Mutational analysis of a minibinder against a Streptomyces oxidoreductase

The target was an SDR family NAD(P)-dependent oxidoreductase from an unclassified Streptomyces, possibly a single domain of it: MPTIAIVGAGPGLGLSIAKVFGGHGYDVALLSRTKDKLDSLVAELAETGITAEGFATDVADPAQLTGALQSAIATSPPAVGSGSPTPRRTF

The starting design was an 88-residue minibinder: DDDDGPFALLLSDNGKPKLRVEFDGETGTIRIKGLNKEVPIPSSQSPREIAKQMVRALAEAAEEVFKDDPEKRRKVVEPLSELLEILD

Modelled complex:
Amino acid sequence: MPTIAIVGAGPGLGLSIAKVFGGHGYDVALLSRTKDKLDSLVAELAETGITAEGFATDVADPAQLTGALQSAIATSPPAVGSGSPTPRRTF
Amino acid sequence: DDDDGPFALLLSDNGKPKLRVEFDGETGTIRIKGLNKEVPIPSSQSPREIAKQMVRALAEAAEEVFKDDPEKRRKVVEPLSELLEILD
């Protein structure tokens, strides 16, 4: 599944990019500092059927940004129909 | 609208990075990772114009990177072309 990661995502230009790519079958990863803004963007994209995930990080810090991008690329969207976890047995 | 606009766009497939464009605000330069290509941007450009330049640069890179895979090239370039229309 192709993914676009948008670093410095906001409600204007970043959201527009997310909507266009999401409309073309891309999963969307949104990276910015503010969790509340990311949650709003994800919810708005979900209303249009676009799978998105927010990654709150200090995008001006190279180490935090690198870690967040690695997570965004490695994070698969929940696979439809495969998501039932087997209960773990603990004694 | 006071959106700062994106600083980078990374396209990946199955957990593998395929194409990345960055805007370096300190130098005013758009960079395409892996192609050793830089596009200078005048410091007076609006966030919308910078984003348009980033999208344009990414589309050009996709034409080169995927020149031997027309299906993948199309899947990357089509959304970018739509974005350029919107940003105009």

The binder's first strand paired with the target strand spanning T3 to V7. On one face, binder L9 and L11 met target I4, I6, I17 and F21; on the other, binder L10 and S12 met target I73. The binder's second helix lay against target I17, V20, F21 and H24. All structures and binding effects described here were computed, not measured.

1. R20Y, in the second strand, and R48N, in the first helix, replaced arginines that grazed target L13 (R48) and L69 (R20). Introduced into the binder, they left predicted affinity about the same. Both new residues remained marginal to the interface, which probably explained the tolerance. Neither was kept.

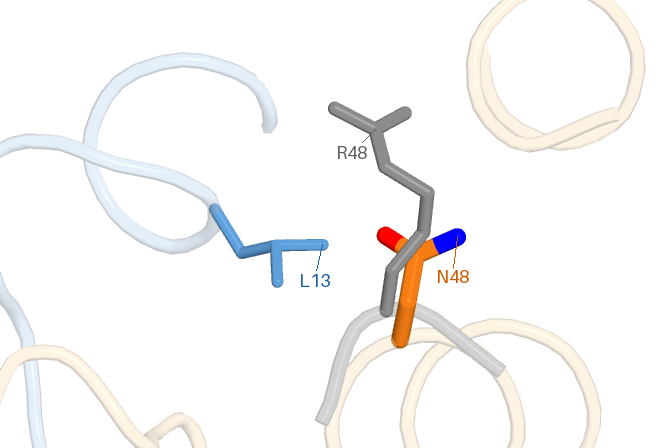
Binder R48N near target L13, with the old side chain gray, the new one orange and the target residue blue. Only one of the repeated predictions is pictured each time, with dashes for its possible hydrogen bonds; the text goes by what most predictions agree on, which may be fewer bonds.

2. G5T changed a loop residue that brushed target G8 and L13, and L9K a strand residue packed against target I6 and I17. The prediction was a large regression from the starting design. No reliable bound arrangement emerged, plausibly because lysine brought a charge into a hydrophobic patch.

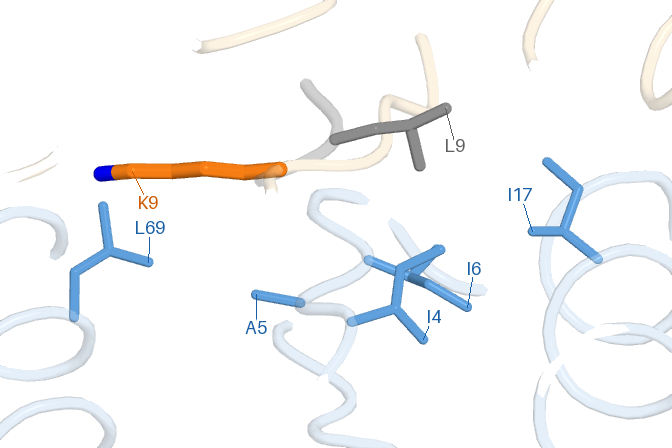
Binder L9K with target I4, I6 and I17.

3. F7W altered a strand residue resting on target G8 and V59, and L80F a second-helix residue against target F21. In this variant, modelled recognition of the target was poorer. Both larger side chains still made contact, but binder L9 lost target I17 and binder L11 lost target F21, suggesting that added bulk disturbed nearby packing.

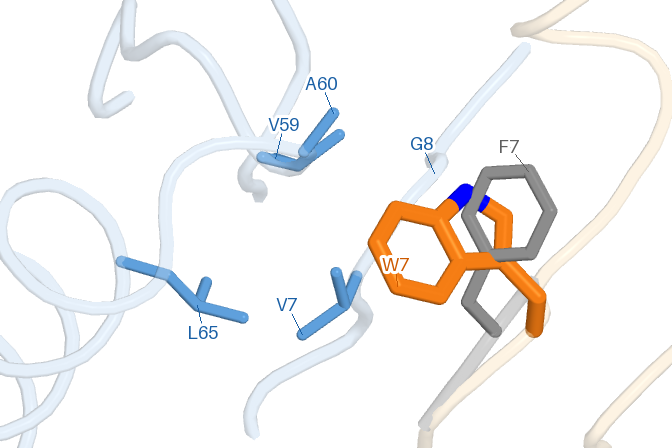
Binder F7W with target V7, G8 and V59.

4. L9K and L10M replaced adjacent strand leucines, the first touching target I6 and I17, the second target I73. Together they severely compromised predicted affinity, and the binder could not be placed with confidence. L9K was the likeliest cause, since both variants carrying it behaved this way, although it was never tested alone.

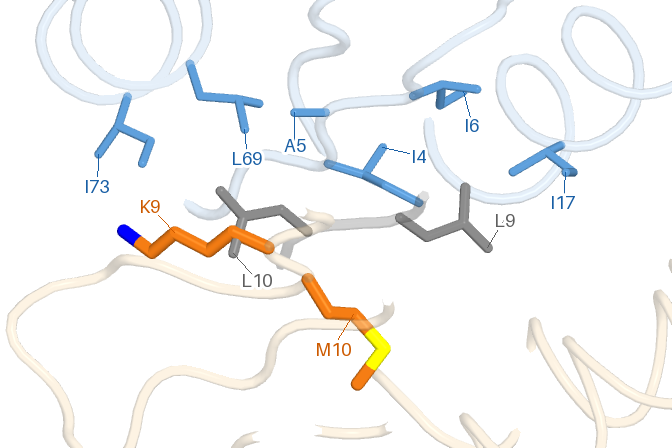
Binder L9K and L10M, overlaid on the earlier pose, with target I6, I17 and I73.

5. L10F and S12A changed two strand residues that both contacted target I73. The computed result was a step back from the starting design. Backbone pairing survived and A12 kept its contact, but F10 moved to target V7 and L69, perhaps because the ring fitted poorly where leucine had sat.

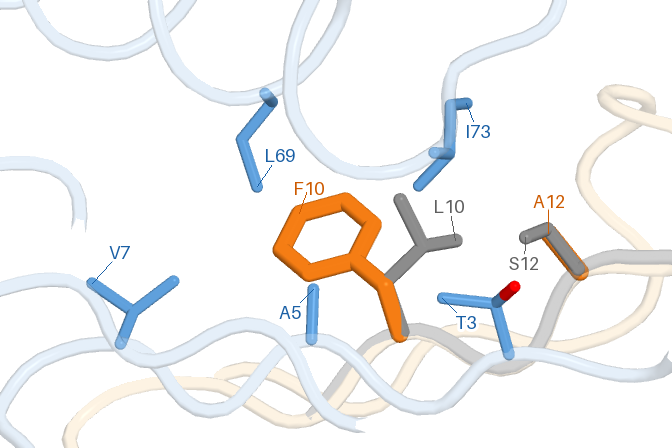
Binder L10F and S12A with target V7, L69 and I73.

6. G5E replaced the loop glycine near target G8 and L13, and A8M a strand alanine that paired with and touched target V7. Predicted recognition was better, and this became the best design so far. M8 kept the same contacts, E5 only skimmed the target, and binder D3 gained a backbone hydrogen bond with target G10. Fuller hydrophobic coverage or a repositioned loop may have contributed.

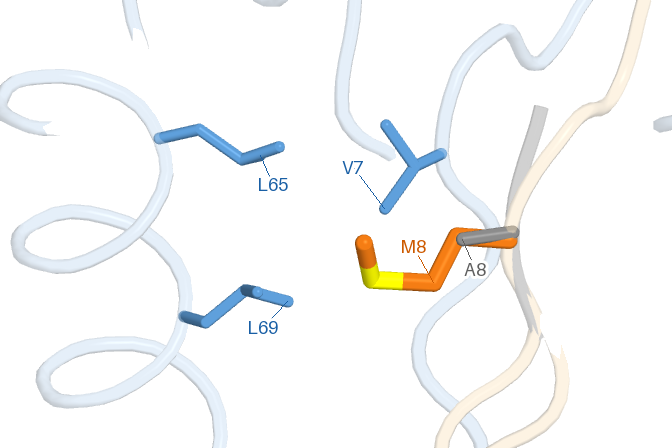
Binder A8M with target V7, L65 and L69.

7. S12Y changed a strand serine paired with target T3 and touching target I73, while E63R changed a first-helix residue with no lasting contact. The mutations improved predicted affinity and were carried forward. Y12 retained the pairing, lay against target T3, A72 and I73, and hydrogen-bonded to the backbone of target A72. Binder D4 also gained a bond to target G10. Because R63 stayed out of contact, tyrosine was the more plausible contributor, though it was not isolated.

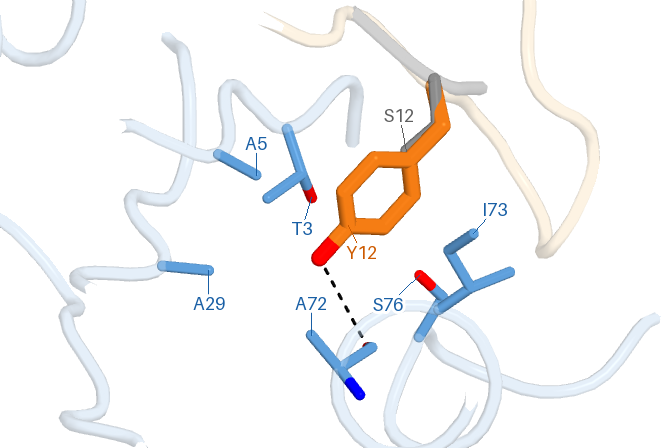
Binder S12Y with target T3, A72 and I73.

8. V55T altered a first-helix residue without stable target contact, and E78G a second-helix residue that just reached target H24. The prediction showed essentially no change from the best design so far, which was retained. Neither new residue gained contacts, consistent with both positions contributing little to the interface.

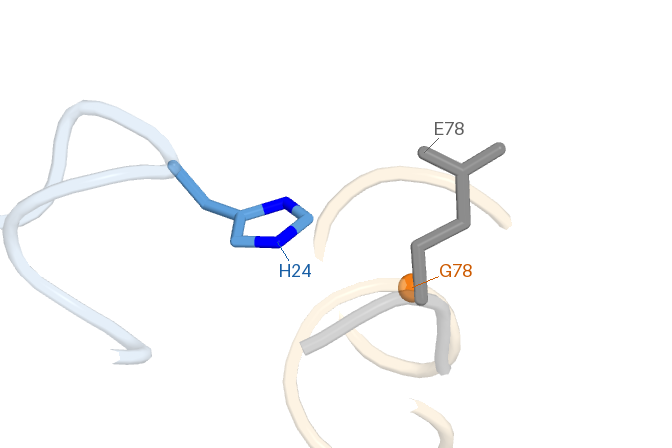
Binder E78G beside target H24.

9. L10M and L11Y replaced strand leucines, the first against target I73, the second against target I4 and F21. Modelled recognition was much poorer. M10 kept only its backbone pairing, Y11 moved to target Y26, and binder Y12 lost its bond to target A72. Loss of packing on both faces of the strand was the likely explanation.

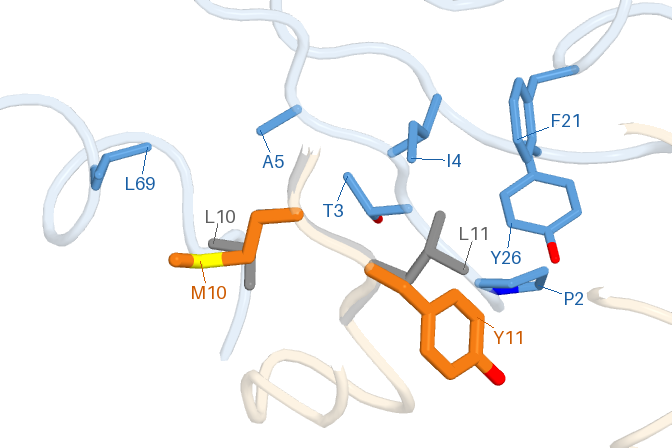
Binder L10M and L11Y with target I4, A5, F21 and Y26.

10. F7L removed a ring that now touched target V7, G8, V59 and L65, and L9F enlarged the residue against target I6 and I17. Introduced together, they sharply reduced predicted affinity. L7 retained only its backbone pairing, whereas F9 kept both partners. Leucine was probably too small to replace the ring, although crowding by F9 could not be excluded.

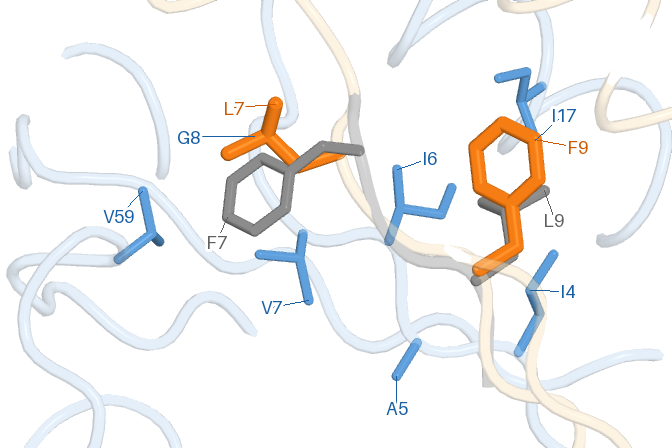
Binder F7L and L9F with target I6, V7, I17 and V59.

11. M8Q and L10F changed strand residues resting on target V7 and I73, respectively. The computed outcome fell far below the best design so far. Q8 kept its contacts, F10 again turned to target V7 and L69, and the binder shifted, pulling its D4 from target G10 and P11. The ring may have displaced the strand, with polar glutamine adding a further cost.

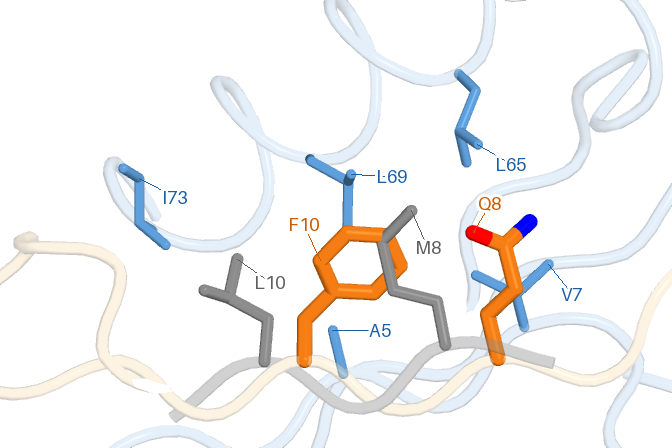
Binder M8Q and L10F with target V7, L69 and I73.

12. D13G replaced a strand residue touching target P2, and E82R a second-helix glutamate that touched target V20 and hydrogen-bonded to target H24. Predicted recognition was far poorer. G13 lost steady contact, R82 kept both neighbours without the hydrogen bond, and binder D4 lost target G10 and P11. A more flexible strand or the missing acceptor for histidine could have been responsible.

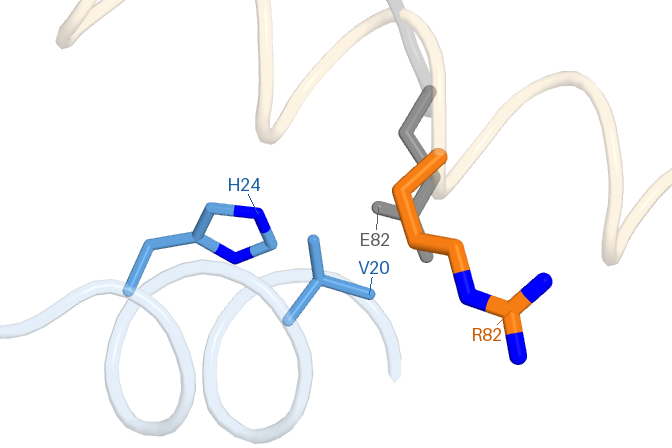
Binder E82R with target V20 and H24.

13. P6Y changed the loop proline lying on target L13 and I17, and L11S the leucine against target I4 and F21. The pair greatly weakened expected affinity. Y6 kept only target L13, S11 made just a backbone pairing with target T3, and the pose changed. New pairing between binder L9 and target A5 suggested that the strand had slipped, perhaps for want of its hydrophobic anchor.

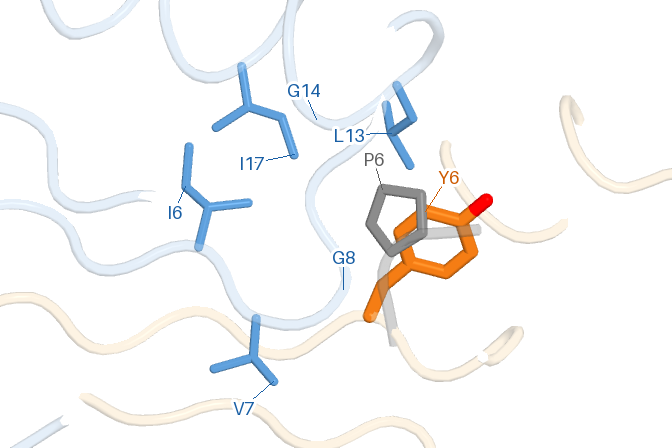
Binder P6Y with target L13, G14 and I17.

14. E5R reversed the charge of a loop residue whose backbone bonded to target G8, and L83I changed a second-helix residue against target I17, V20 and F21. Predicted binding was about level with the best design so far, and neither mutation was kept. These contacts all persisted, presumably because the first used only the backbone and isoleucine preserved the hydrophobic character of the rest.

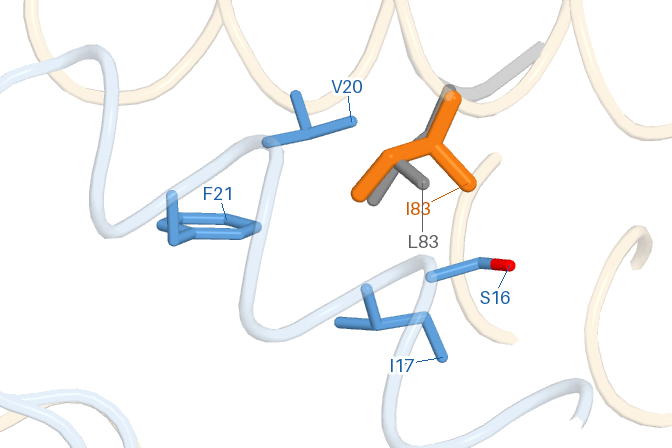
Binder L83I with target I17, V20 and F21.

15. D4S replaced a loop aspartate hydrogen-bonded to the backbone of target G10, G12, L13 and G14, and P79N a second-helix proline against target F21 and H24. In this variant, computed recognition was much poorer. N79 kept both partners, but S4 disengaged and the binder moved. The carboxylate had probably anchored the loop through the backbone amides exposed at the start of the target helix.

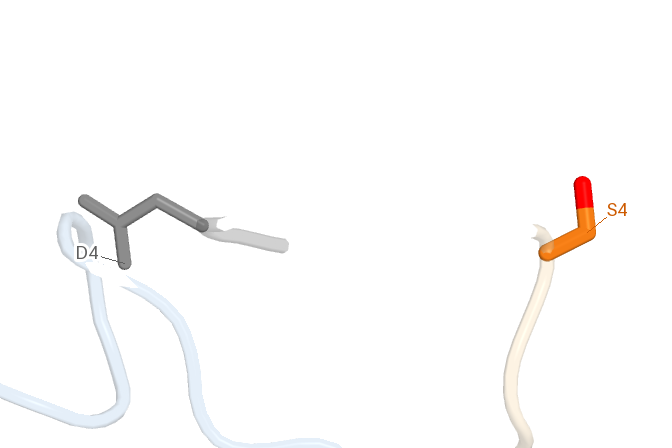
Binder D4S, with the old binder overlaid on the new pose and no target residue near enough to draw.

16. E5D shortened the loop residue bonded to target G8, and M8R replaced the methionine on target V7. These mutations heavily compromised predicted affinity. D5 traded its backbone bond for contact with target V59, and the binder shifted, separating its D4 from target G10 and P11. R8 kept its contacts, but its charge may have suited the hydrophobic surroundings poorly.

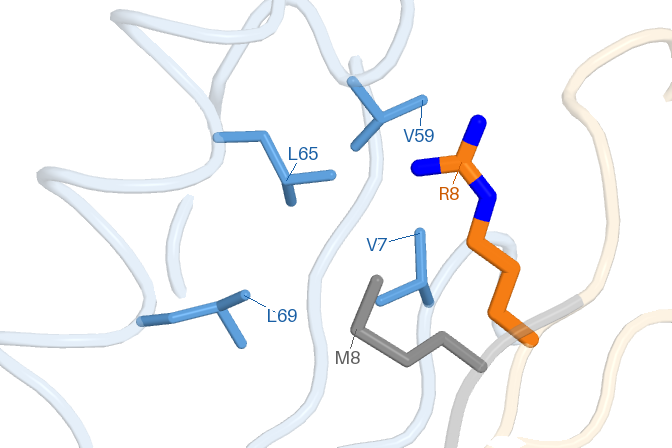
Binder M8R with target V7, V59, L65 and L69.

17. D3V replaced a loop aspartate that hydrogen-bonded to target T34 and formed a salt bridge with target K37, while D4E lengthened the aspartate seated against target G10 to G14. The prediction was a regression from the best design so far. Both new residues made only glancing contact. Valine could not supply the polar interactions, and glutamate's detachment suggested that length mattered as well as charge.

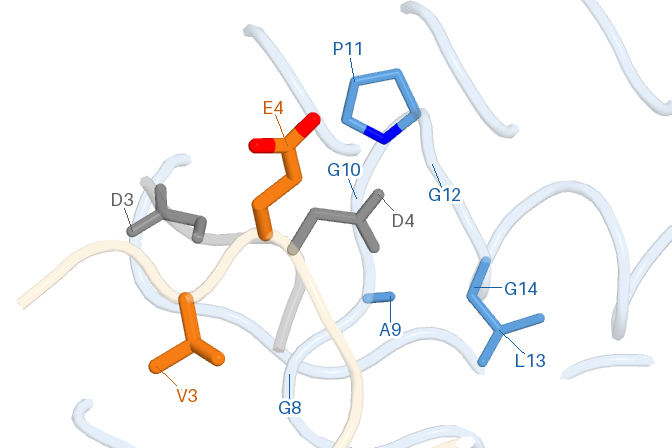
Binder D3V and D4E with target G8 through G14.

The best design overall was variant 7, which carried G5E, A8M, S12Y and E63R and was predicted to bind better than the start, with a confidently modelled interface: DDDDEPFMLLLYDNGKPKLRVEFDGETGTIRIKGLNKEVPIPSSQSPREIAKQMVRALAEAAREVFKDDPEKRRKVVEPLSELLEILD

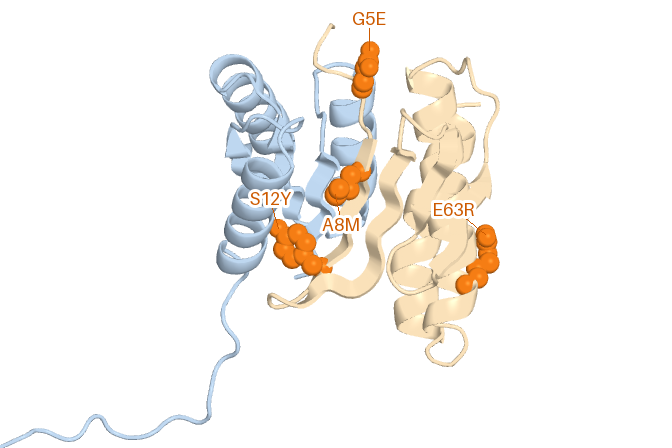
The final complex, with the target pale blue, the binder pale orange and side chains differing from the start as orange spheres.

The predictions favored a binder strand paired with target T3 to V7 and hydrophobic on both faces: phenylalanine at binder position 7, methionine at 8, leucines at 9 to 11, and tyrosine at 12 reaching target A72 and I73. In the preceding loop, they favored aspartate at 4 for the target's glycine-rich backbone, aspartate at 3 for target T34 and K37, and proline at 6. In the binder's second helix, they favored P79, L80 and leucine or isoleucine at 83 around target F21, with binder E82 bonding to target H24.

The predictions disfavored polar or charged residues at binder positions 8, 9 and 11, larger rings at 7, 10 and 80, and changes that dislodged binder D4. Mutations at peripheral binder positions 20, 48, 55 and 78 made little difference. Because every variant combined two mutations, these preferences for individual positions remained inferences.